Substitutions in a nanobody designed against an Enterobacterales lipoprotein

The starting design was a 119-residue nanobody that sat across the strands and adjoining loops of its target, a lipoprotein from Enterobacterales. All structures and changes in binding described here were computed, not measured in a laboratory.

Target sequence: MNHYLRAFVISFFLTGCGNHLVFEPNKLPDGYIDQEYYVPITISGGTGPVVDLSYEIHPSNSGLKLVFSEKKYYTKYVYNNFTIEGKPQLQGIVTINIRGGVVASAGQYFEKQYEINIQK

Starting nanobody: ELQLVESGGGLVQAGGSLTVSCAASGFTFDNSPMGWSRQAPGKERELVAAIDILGDTDYADTVKGRFTISRDNAKNTLYLQMNSLKPEDTAMYYCAKRGLRRGGSSYYWGQGTQVTVSG

Predicted complex (target, then binder):
Amino acid sequence: MNHYLRAFVISFFLTGCGNHLVFEPNKLPDGYIDQEYYVPITISGGTGPVVDLSYEIHPSNSGLKLVFSEKKYYTKYVYNNFTIEGKPQLQGIVTINIRGGVVASAGQYFEKQYEINIQK
Amino acid sequence: ELQLVESGGGLVQAGGSLTVSCAASGFTFDNSPMGWSRQAPGKERELVAAIDILGDTDYADTVKGRFTISRDNAKNTLYLQMNSLKPEDTAMYYCAKRGLRRGGSSYYWGQGTQVTVSG
């Protein structure tokens, strides 16, 4: 009994070490100065919903933002679906760094970096 | 230069109320989950309240129903309204910004503001 429990627990721990999150799309299309940009993002493949999300956009005056659906799983907002949208104001590379946690993965975090090439 | 500056602490009688504030700078406040932690002398620091980027809140059981966390994104300010204060709430209160890193989480926090509950 105890040997099976220990072996099962060890196997469970090893298989549960990481989240295999899929960001769709994996890469973002180019944008254009003063043209509407609108890309829906889906995060899937985790052990549960995405929670505790934070993000940074560089440069901060890019003209782009993340817009969230305000969906809930039970009593908590979940961040599996959002859009990157706006009108780009600066030519060049916009970087979006996204960090967060996944329910049922205590102490497990993800980090995703997107780049958007903004053309004239 | 990430800065978290707490204020509003003081001496209050048991059963009283107090609001503490945190002015944040050096990062995009709107895009970060925030929290309040506290540390009493000789005790470990504990997270007592947290708020995410869309306004979901979580509380430690010891303060649930008495404390309210809120954020004003226009002012880059985090608040903790503390009601029905007890002597055991006496602690240094720290504004906390969650730092997420590979393999774990960490917190950045300020210098703290002292809350002392007498009686």

Numbering runs sequentially along each chain, not by an antibody scheme, and residues belong to the binder unless marked as the target's. In CDR1, N31 hydrogen-bonded to target Y55, partly backbone to backbone, while P33 rested on target D52, L53 and S54. In CDR2, I53 and L54 covered an aromatic patch formed by target Y55, F68, Y77 and Y79, and D58 made a salt bridge with target K76. In CDR3, R98 paired with target D52, and L100 and S105 lay against target Y109. Each trial was made from, and compared with, the best design so far, called the incumbent.

Trial 1 combined I53T and D56I. All told, the variant was predicted to bind far more weakly. I53 had nestled against target L53, Y55, F68 and Y79, and D56 against target K76 and Y77. The variant could not be placed reliably, so its contacts were unknown. A smaller, polar threonine may have suited the aromatic patch poorly, but either substitution could have been responsible.

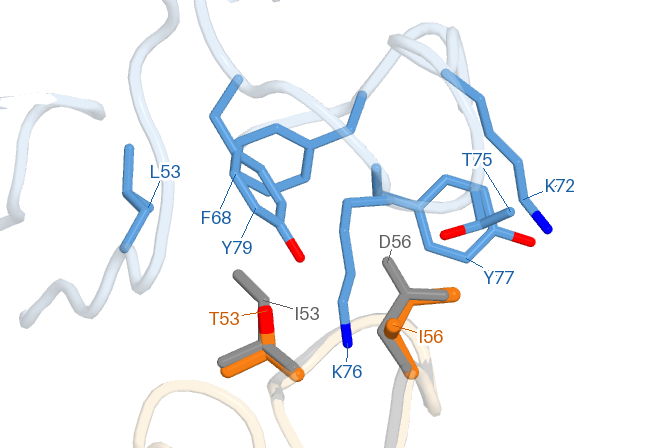
D56I and I53T laid onto the earlier pose near target F68, K76, Y77 and Y79, with old side chains gray, new ones orange and target residues blue. These views use one predicted model apiece and draw its polar contacts as dashes; the discussion ignores those that don't recur across predictions.

Trial 2 introduced S32F and D56S. With these substitutions, affinity was expected to increase. S32 had only grazed target S54, whereas phenylalanine lay against target S54 and E56. S56 kept the contact with target K76 and the hydrogen bond to the backbone of target Y77. The pose shifted, bringing L100 onto target S54 and costing R98 and S105 contacts with target Y109. The ring's added surface plausibly helped, although it was not tested alone. Both substitutions were carried forward.

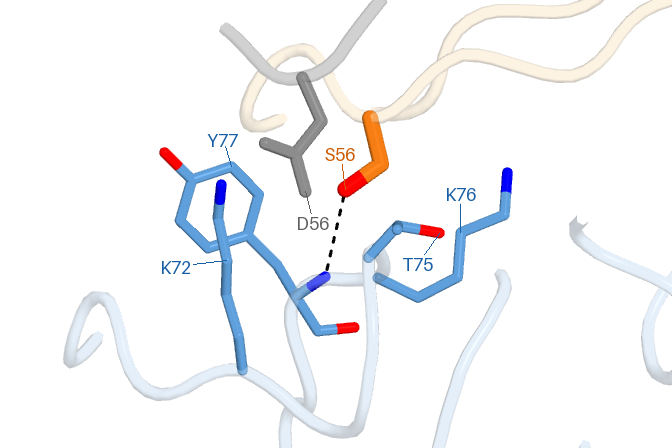
D56S beside target T75, K76 and Y77.

Trial 3 paired F32T with L100F. One would have expected this variant to bind about as tightly as the incumbent. Threonine gave up the packing on target S54 and E56. In a shifted pose, position 100 stayed on target R99 but exchanged target S54 and E56 for target D52, G100 and Y109. A loss and a gain may have cancelled, and the incumbent stayed.

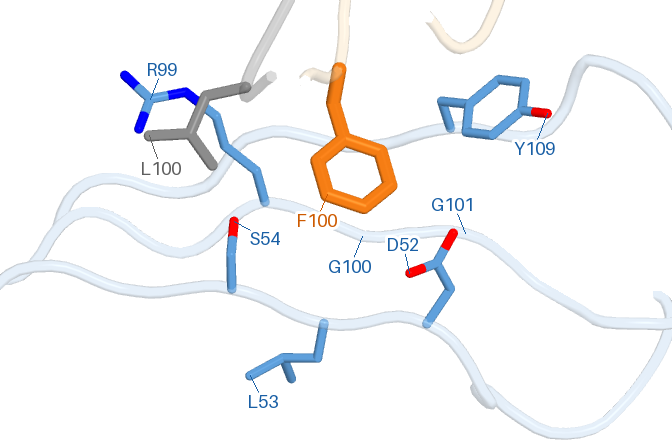
L100F near target D52, R99, G100 and Y109, with the old binder laid onto the new pose.

Trial 4 made the single substitution G99I. Overall, modelled binding was stronger. Glycine had brushed target S54 and R99, and isoleucine made no lasting contact with the target. The pose moved, however: L100 left target E56 and gained target D52 and L53, while S56 traded its hydrogen bond to target Y77 for packing. A branched residue allows far fewer backbone conformations than glycine, so I99 may have acted by shaping CDR3. This variant became the incumbent.

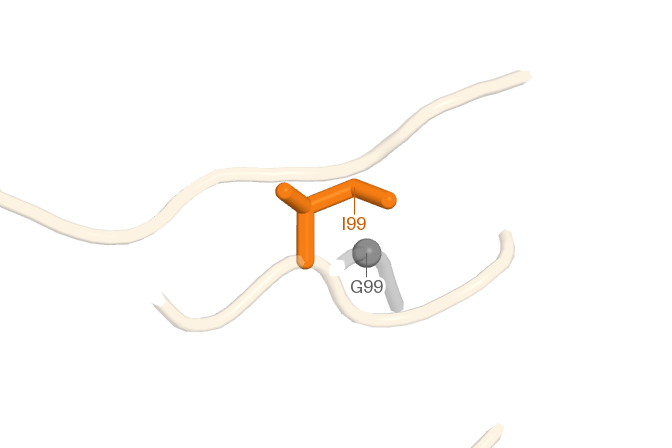
G99I, with no target residue close enough to be drawn.

Trial 5 brought in N31I and S56W. In that case, predicted affinity fell sharply. N31 had hydrogen-bonded to target Y55 and S56 had leaned on target Y77, but no trustworthy pose emerged for the variant. Isoleucine cannot make side-chain hydrogen bonds and tryptophan needs much more room than serine, so either might have disrupted the fit.

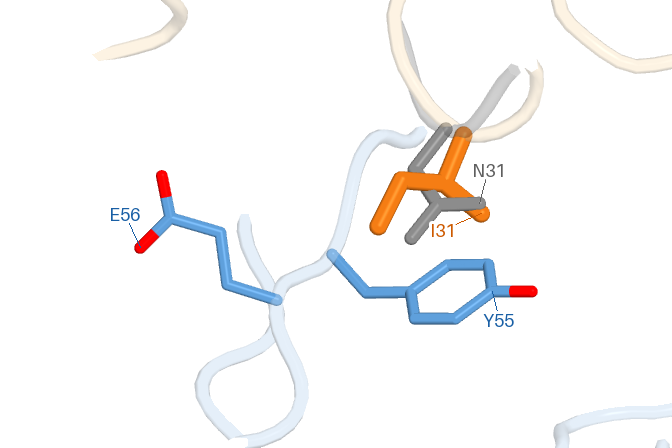
N31I beside target Y55 and E56.

Trial 6 tested F32S with L100F. Compared with the incumbent, weaker binding was expected. Serine lost the ring's packing on target S54 and E56. F100 reached target G100 but left target L53, and S105 came away from target Y109. New hydrogen bonds from T28 to target E56 apparently did not compensate. The similar pair in trial 3 had been neutral, a difference that could reflect serine versus threonine, or the arrival of I99.

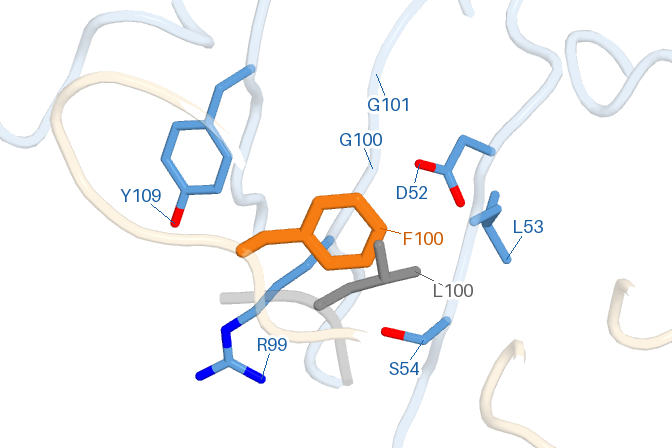
L100F among target D52, L53, R99 and Y109.

Trial 7 combined N31V and I53V. Taken together, they gave far weaker predicted binding. The variant had no dependable pose to inspect. Valine removed the amide that had faced target Y55 and, at position 53, shortened the side chain that had reached target Y55, F68 and Y79. Both sides of the grip on that tyrosine at target position 55 may thus have loosened at once.

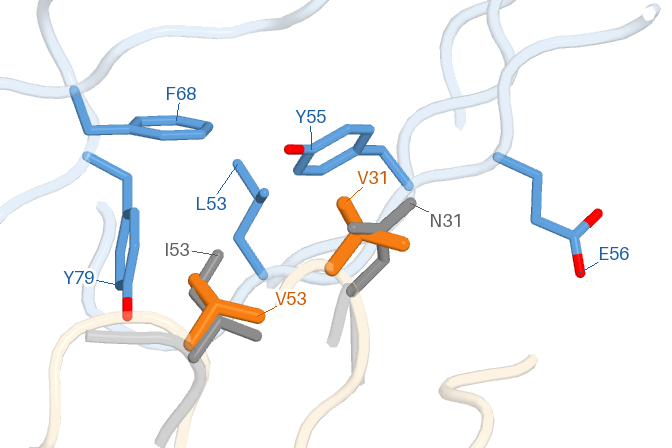
N31V and I53V near target Y55, F68 and Y79.

Trial 8 introduced F32Y and D58G. With this pair, affinity was predicted to decrease. Tyrosine preserved the packing on target S54 and E56 and added a hydrogen bond to the latter, while glycine lost the salt bridge to target K76. The missing charge pair seemed the likelier cause, though the substitutions were not separated.

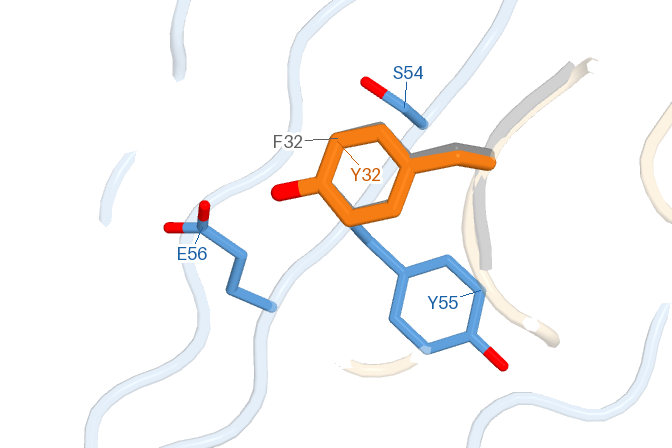
F32Y beside target S54, Y55 and E56.

Trial 9 paired L54M with R101Y. One would have expected tighter binding than the incumbent's. Methionine touched target F68, Y77 and Y79, as leucine had. Position 101 stayed peripheral, with arginine skimming target Y109 and tyrosine skimming target R99 and Y109. These contacts did not explain the gain, although flexible, sulfur-bearing methionine often fits well against aromatic rings. Both substitutions entered the incumbent.

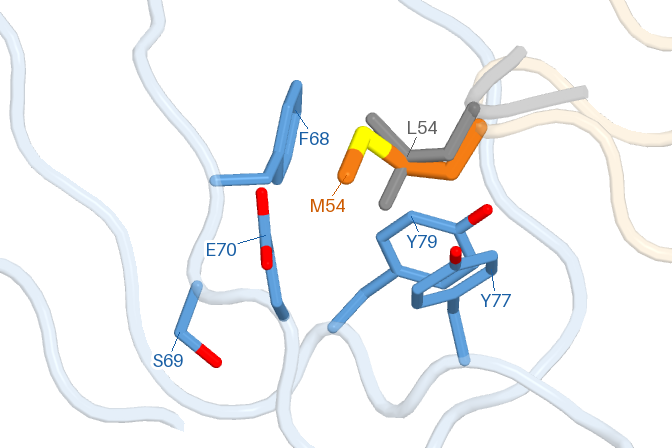
L54M among target F68, Y77 and Y79.

Trial 10 tested R98N and G104F. All told, modelled binding was much weaker. Asparagine replaced the salt bridge to target D52 with a hydrogen bond to target S54, and F104 settled on target Y109, which glycine had scarcely reached. The pose shifted, placing binder D52 close to target D52. Losing a positive charge while bringing negative charges together probably outweighed the new packing.

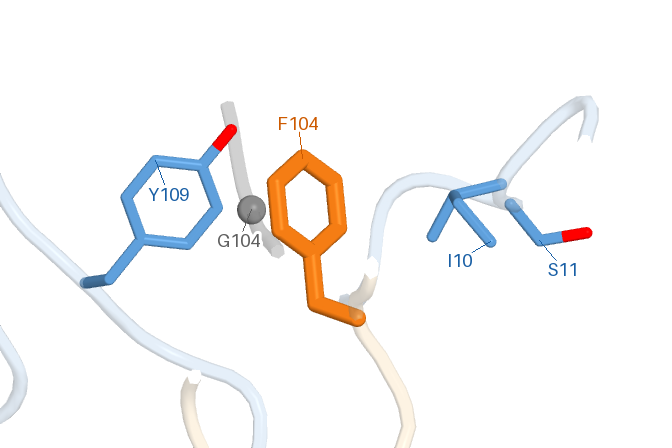
G104F near target I10, S11 and Y109, with the old binder laid onto the new pose.

Trial 11 made M54F alone. With this substitution, predicted affinity dropped steeply. Phenylalanine still met target F68, Y77 and Y79, so the contacts offered no explanation. Since leucine and methionine had both been accommodated, the site may have needed a slimmer, more adaptable side chain than a rigid ring.

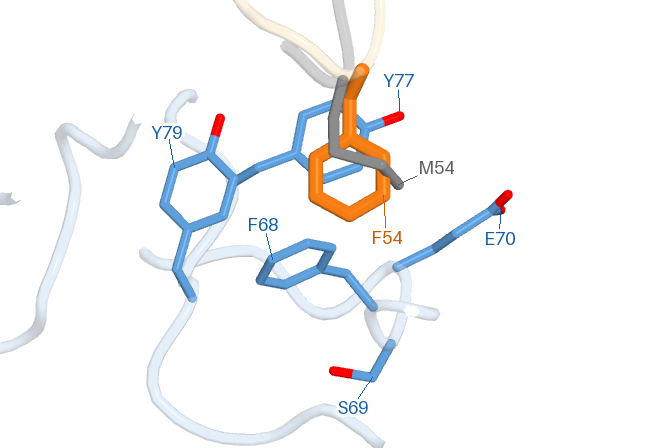
M54F among target F68, Y77 and Y79.

Trial 12 combined I53V and S105M. The variant was expected to hold the target less tightly than the incumbent did. Valine kept target Y79 but no longer reached target Y55 or F68. M105 added packing on target D52 but lost serine's hydrogen bond to target Y109, and L100 withdrew from target D52 and L53. Either the shorter reach in CDR2 or the rearrangement in CDR3 could have accounted for the decline.

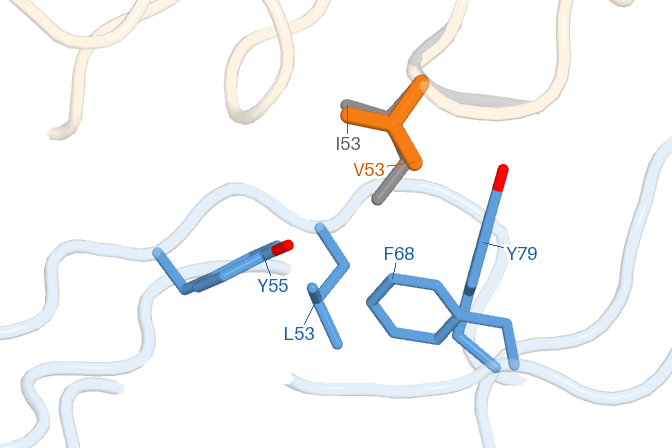
I53V near target L53, Y55, F68 and Y79.

Trial 13 introduced G55I and Y101V. Overall, the variant was computed to bind far more weakly. Neither residue at position 55 touched the target steadily, and position 101 lost only a glancing contact with target R99, so the contacts left the result unexplained. Glycine may have permitted a CDR2 turn that isoleucine could not adopt.

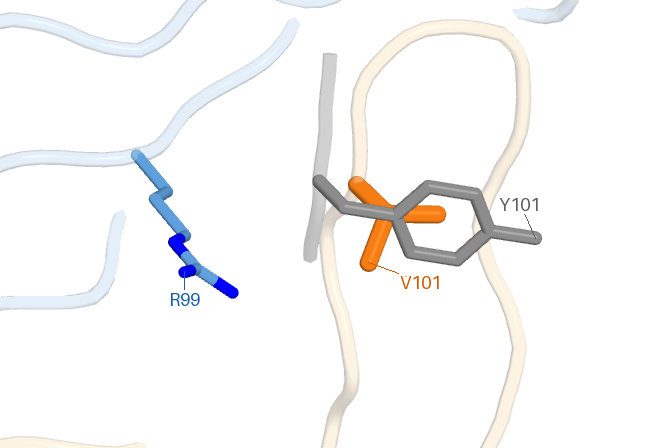
Y101V near target R99.

Trial 14 paired D52S with R98N. In this case, affinity was expected to fall. Serine kept the hydrogen bond that binder D52 had made to target Y79, but N98 lost the salt bridge and only brushed target D52 and S54. Both variants carrying R98N therefore declined, suggesting that the bridge mattered. The loss was smaller than in trial 10, perhaps because serine avoided the repulsion between aspartates, or because G104 was unchanged.

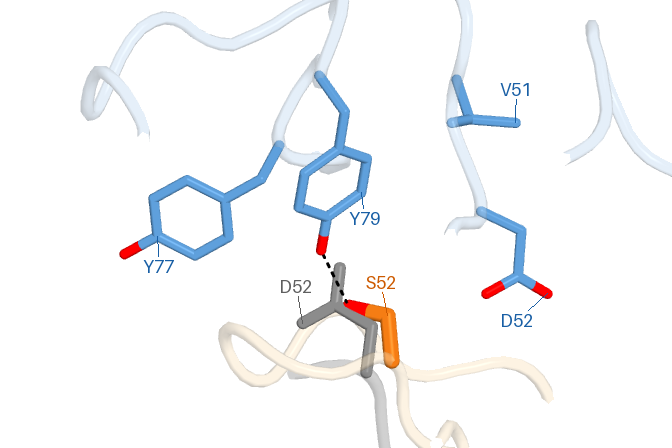
Binder substitution D52S near target V51, D52, Y77 and Y79.

Trial 15 tested F32L and D52N. One would have expected much weaker binding than the incumbent's. F32 had covered target S54 and E56, and binder D52 had hydrogen-bonded to target Y79. The variant's placement was too uncertain to show what became of those contacts, or which of these seemingly mild substitutions mattered.

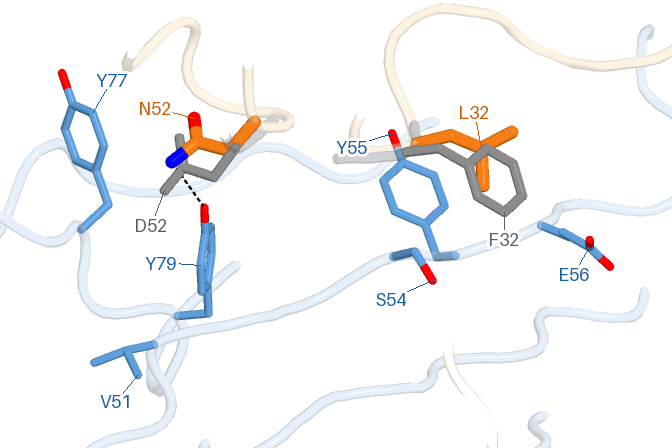
F32L and D52N near target S54, E56, Y77 and Y79.

Trial 16 brought in N31L and F32Q. Together they weakened predicted binding greatly. Leucine retained the packing and the backbone-to-backbone bond with target Y55, but lost asparagine's other hydrogen bonds to it. Glutamine bonded to the backbone of target Y55 while giving up the packing on target S54 and E56. Backbone pairing apparently needed support from suitable CDR1 side chains.

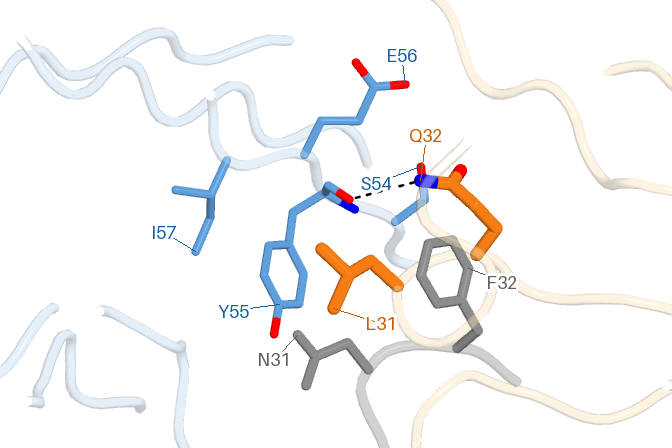
N31L and F32Q beside target S54, Y55 and E56.

Trial 17 combined F32P and S56R. With these in place, computed affinity decreased sharply. F32 had rested on target S54 and E56, and S56 had touched target Y77 and bonded to the backbone of target T75. No reliable pose was found for the variant. Proline may have distorted the backbone next to N31, and arginine may have brought unwelcome bulk and positive charge near target K76.

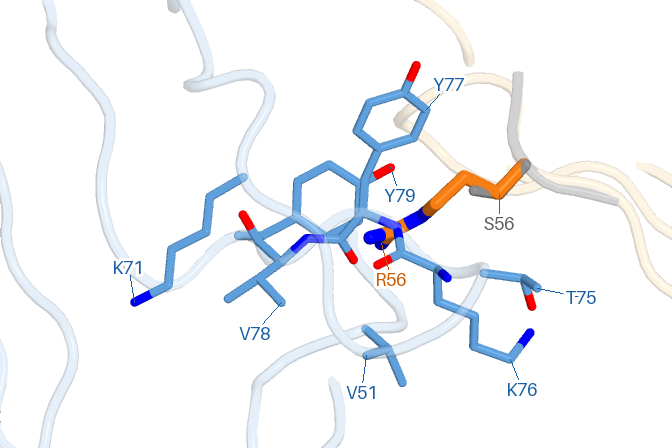
S56R laid onto the earlier pose near target T75, K76 and Y77.

Trial 18 introduced D58G and L100N. Relative to the incumbent, looser binding was predicted. The salt bridge to target K76 disappeared, as in trial 8. Leucine had spanned target D52, L53, R99 and Y109, whereas polar asparagine merely grazed target E111. The pose shifted and S105 left target Y109, so lost charge pairing and lost packing may both have contributed.

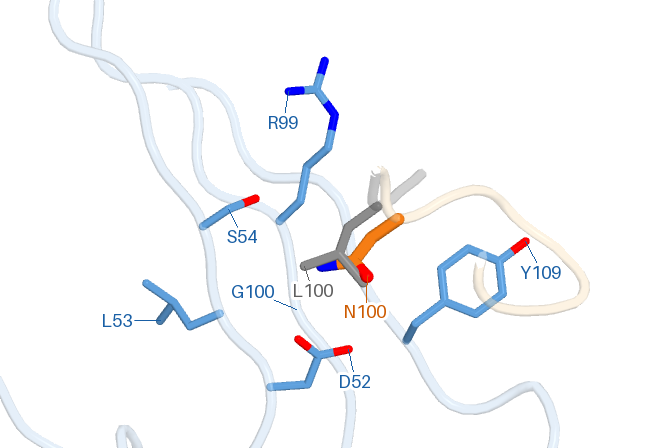
L100N near target D52, L53, R99 and Y109.

Trial 19 made R102G alone. All told, the variant was predicted to bind about as well as the incumbent, which was retained. Arginine had made only passing contact with target E111, and glycine was similarly marginal near target Y109, F110 and E111. A nearby opposite charge apparently added little without a steady salt bridge.

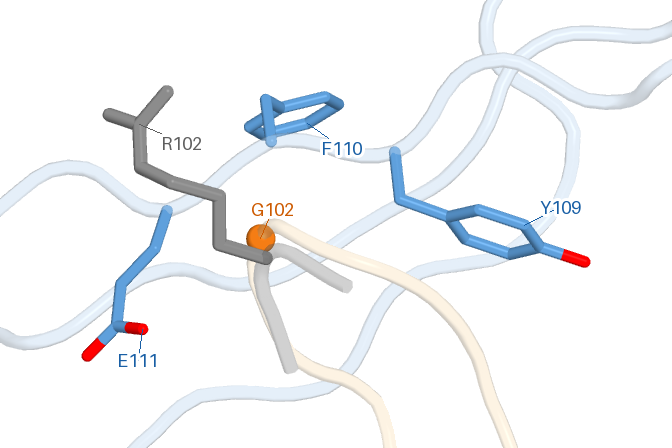
R102G near target Y109, F110 and E111.

The best design overall was the incumbent from trial 9, carrying S32F, L54M, D56S, G99I and R101Y. It was predicted to bind far more strongly than the starting design, and its interface was modelled with confidence.

Final nanobody: ELQLVESGGGLVQAGGSLTVSCAASGFTFDNFPMGWSRQAPGKERELVAAIDIMGSTDYADTVKGRFTISRDNAKNTLYLQMNSLKPEDTAMYYCAKRILYRGGSSYYWGQGTQVTVSG

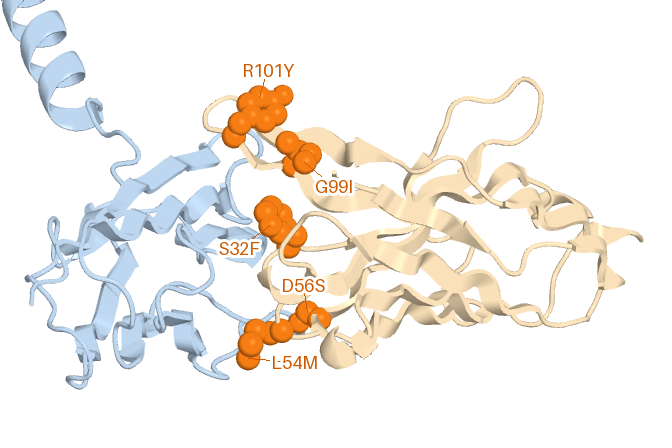
The whole final complex, with the target pale blue, the binder pale orange and the side chains that differ from the start shown as orange spheres.

Against this target, the predictions favored a binder that engaged through every CDR. In CDR1 that meant asparagine at 31 to hydrogen-bond with target Y55, and phenylalanine at 32 to cover target S54 and E56. In CDR2 it meant hydrophobic, nonaromatic side chains, isoleucine at 53 and methionine at 54, on the target's aromatic patch, with a hydrogen-bonding residue at 52 facing target Y79 and a small polar one at 56. Complementary charges were favored at D58, opposite target K76, and R98, opposite target D52. The rest of CDR3 did best with isoleucine at 99, a hydrophobic side chain at 100 and serine at 105 against target Y109, while the arginine at 102 was dispensable.

The clearest thing to avoid, because it was tested alone, was phenylalanine at 54. On the less certain evidence of paired substitutions, the predictions also disfavored hydrophobic replacements for N31, shorter side chains at 53, bulk at 55 or 56, proline at 32, asparagine at 100 and the removal of either salt bridge.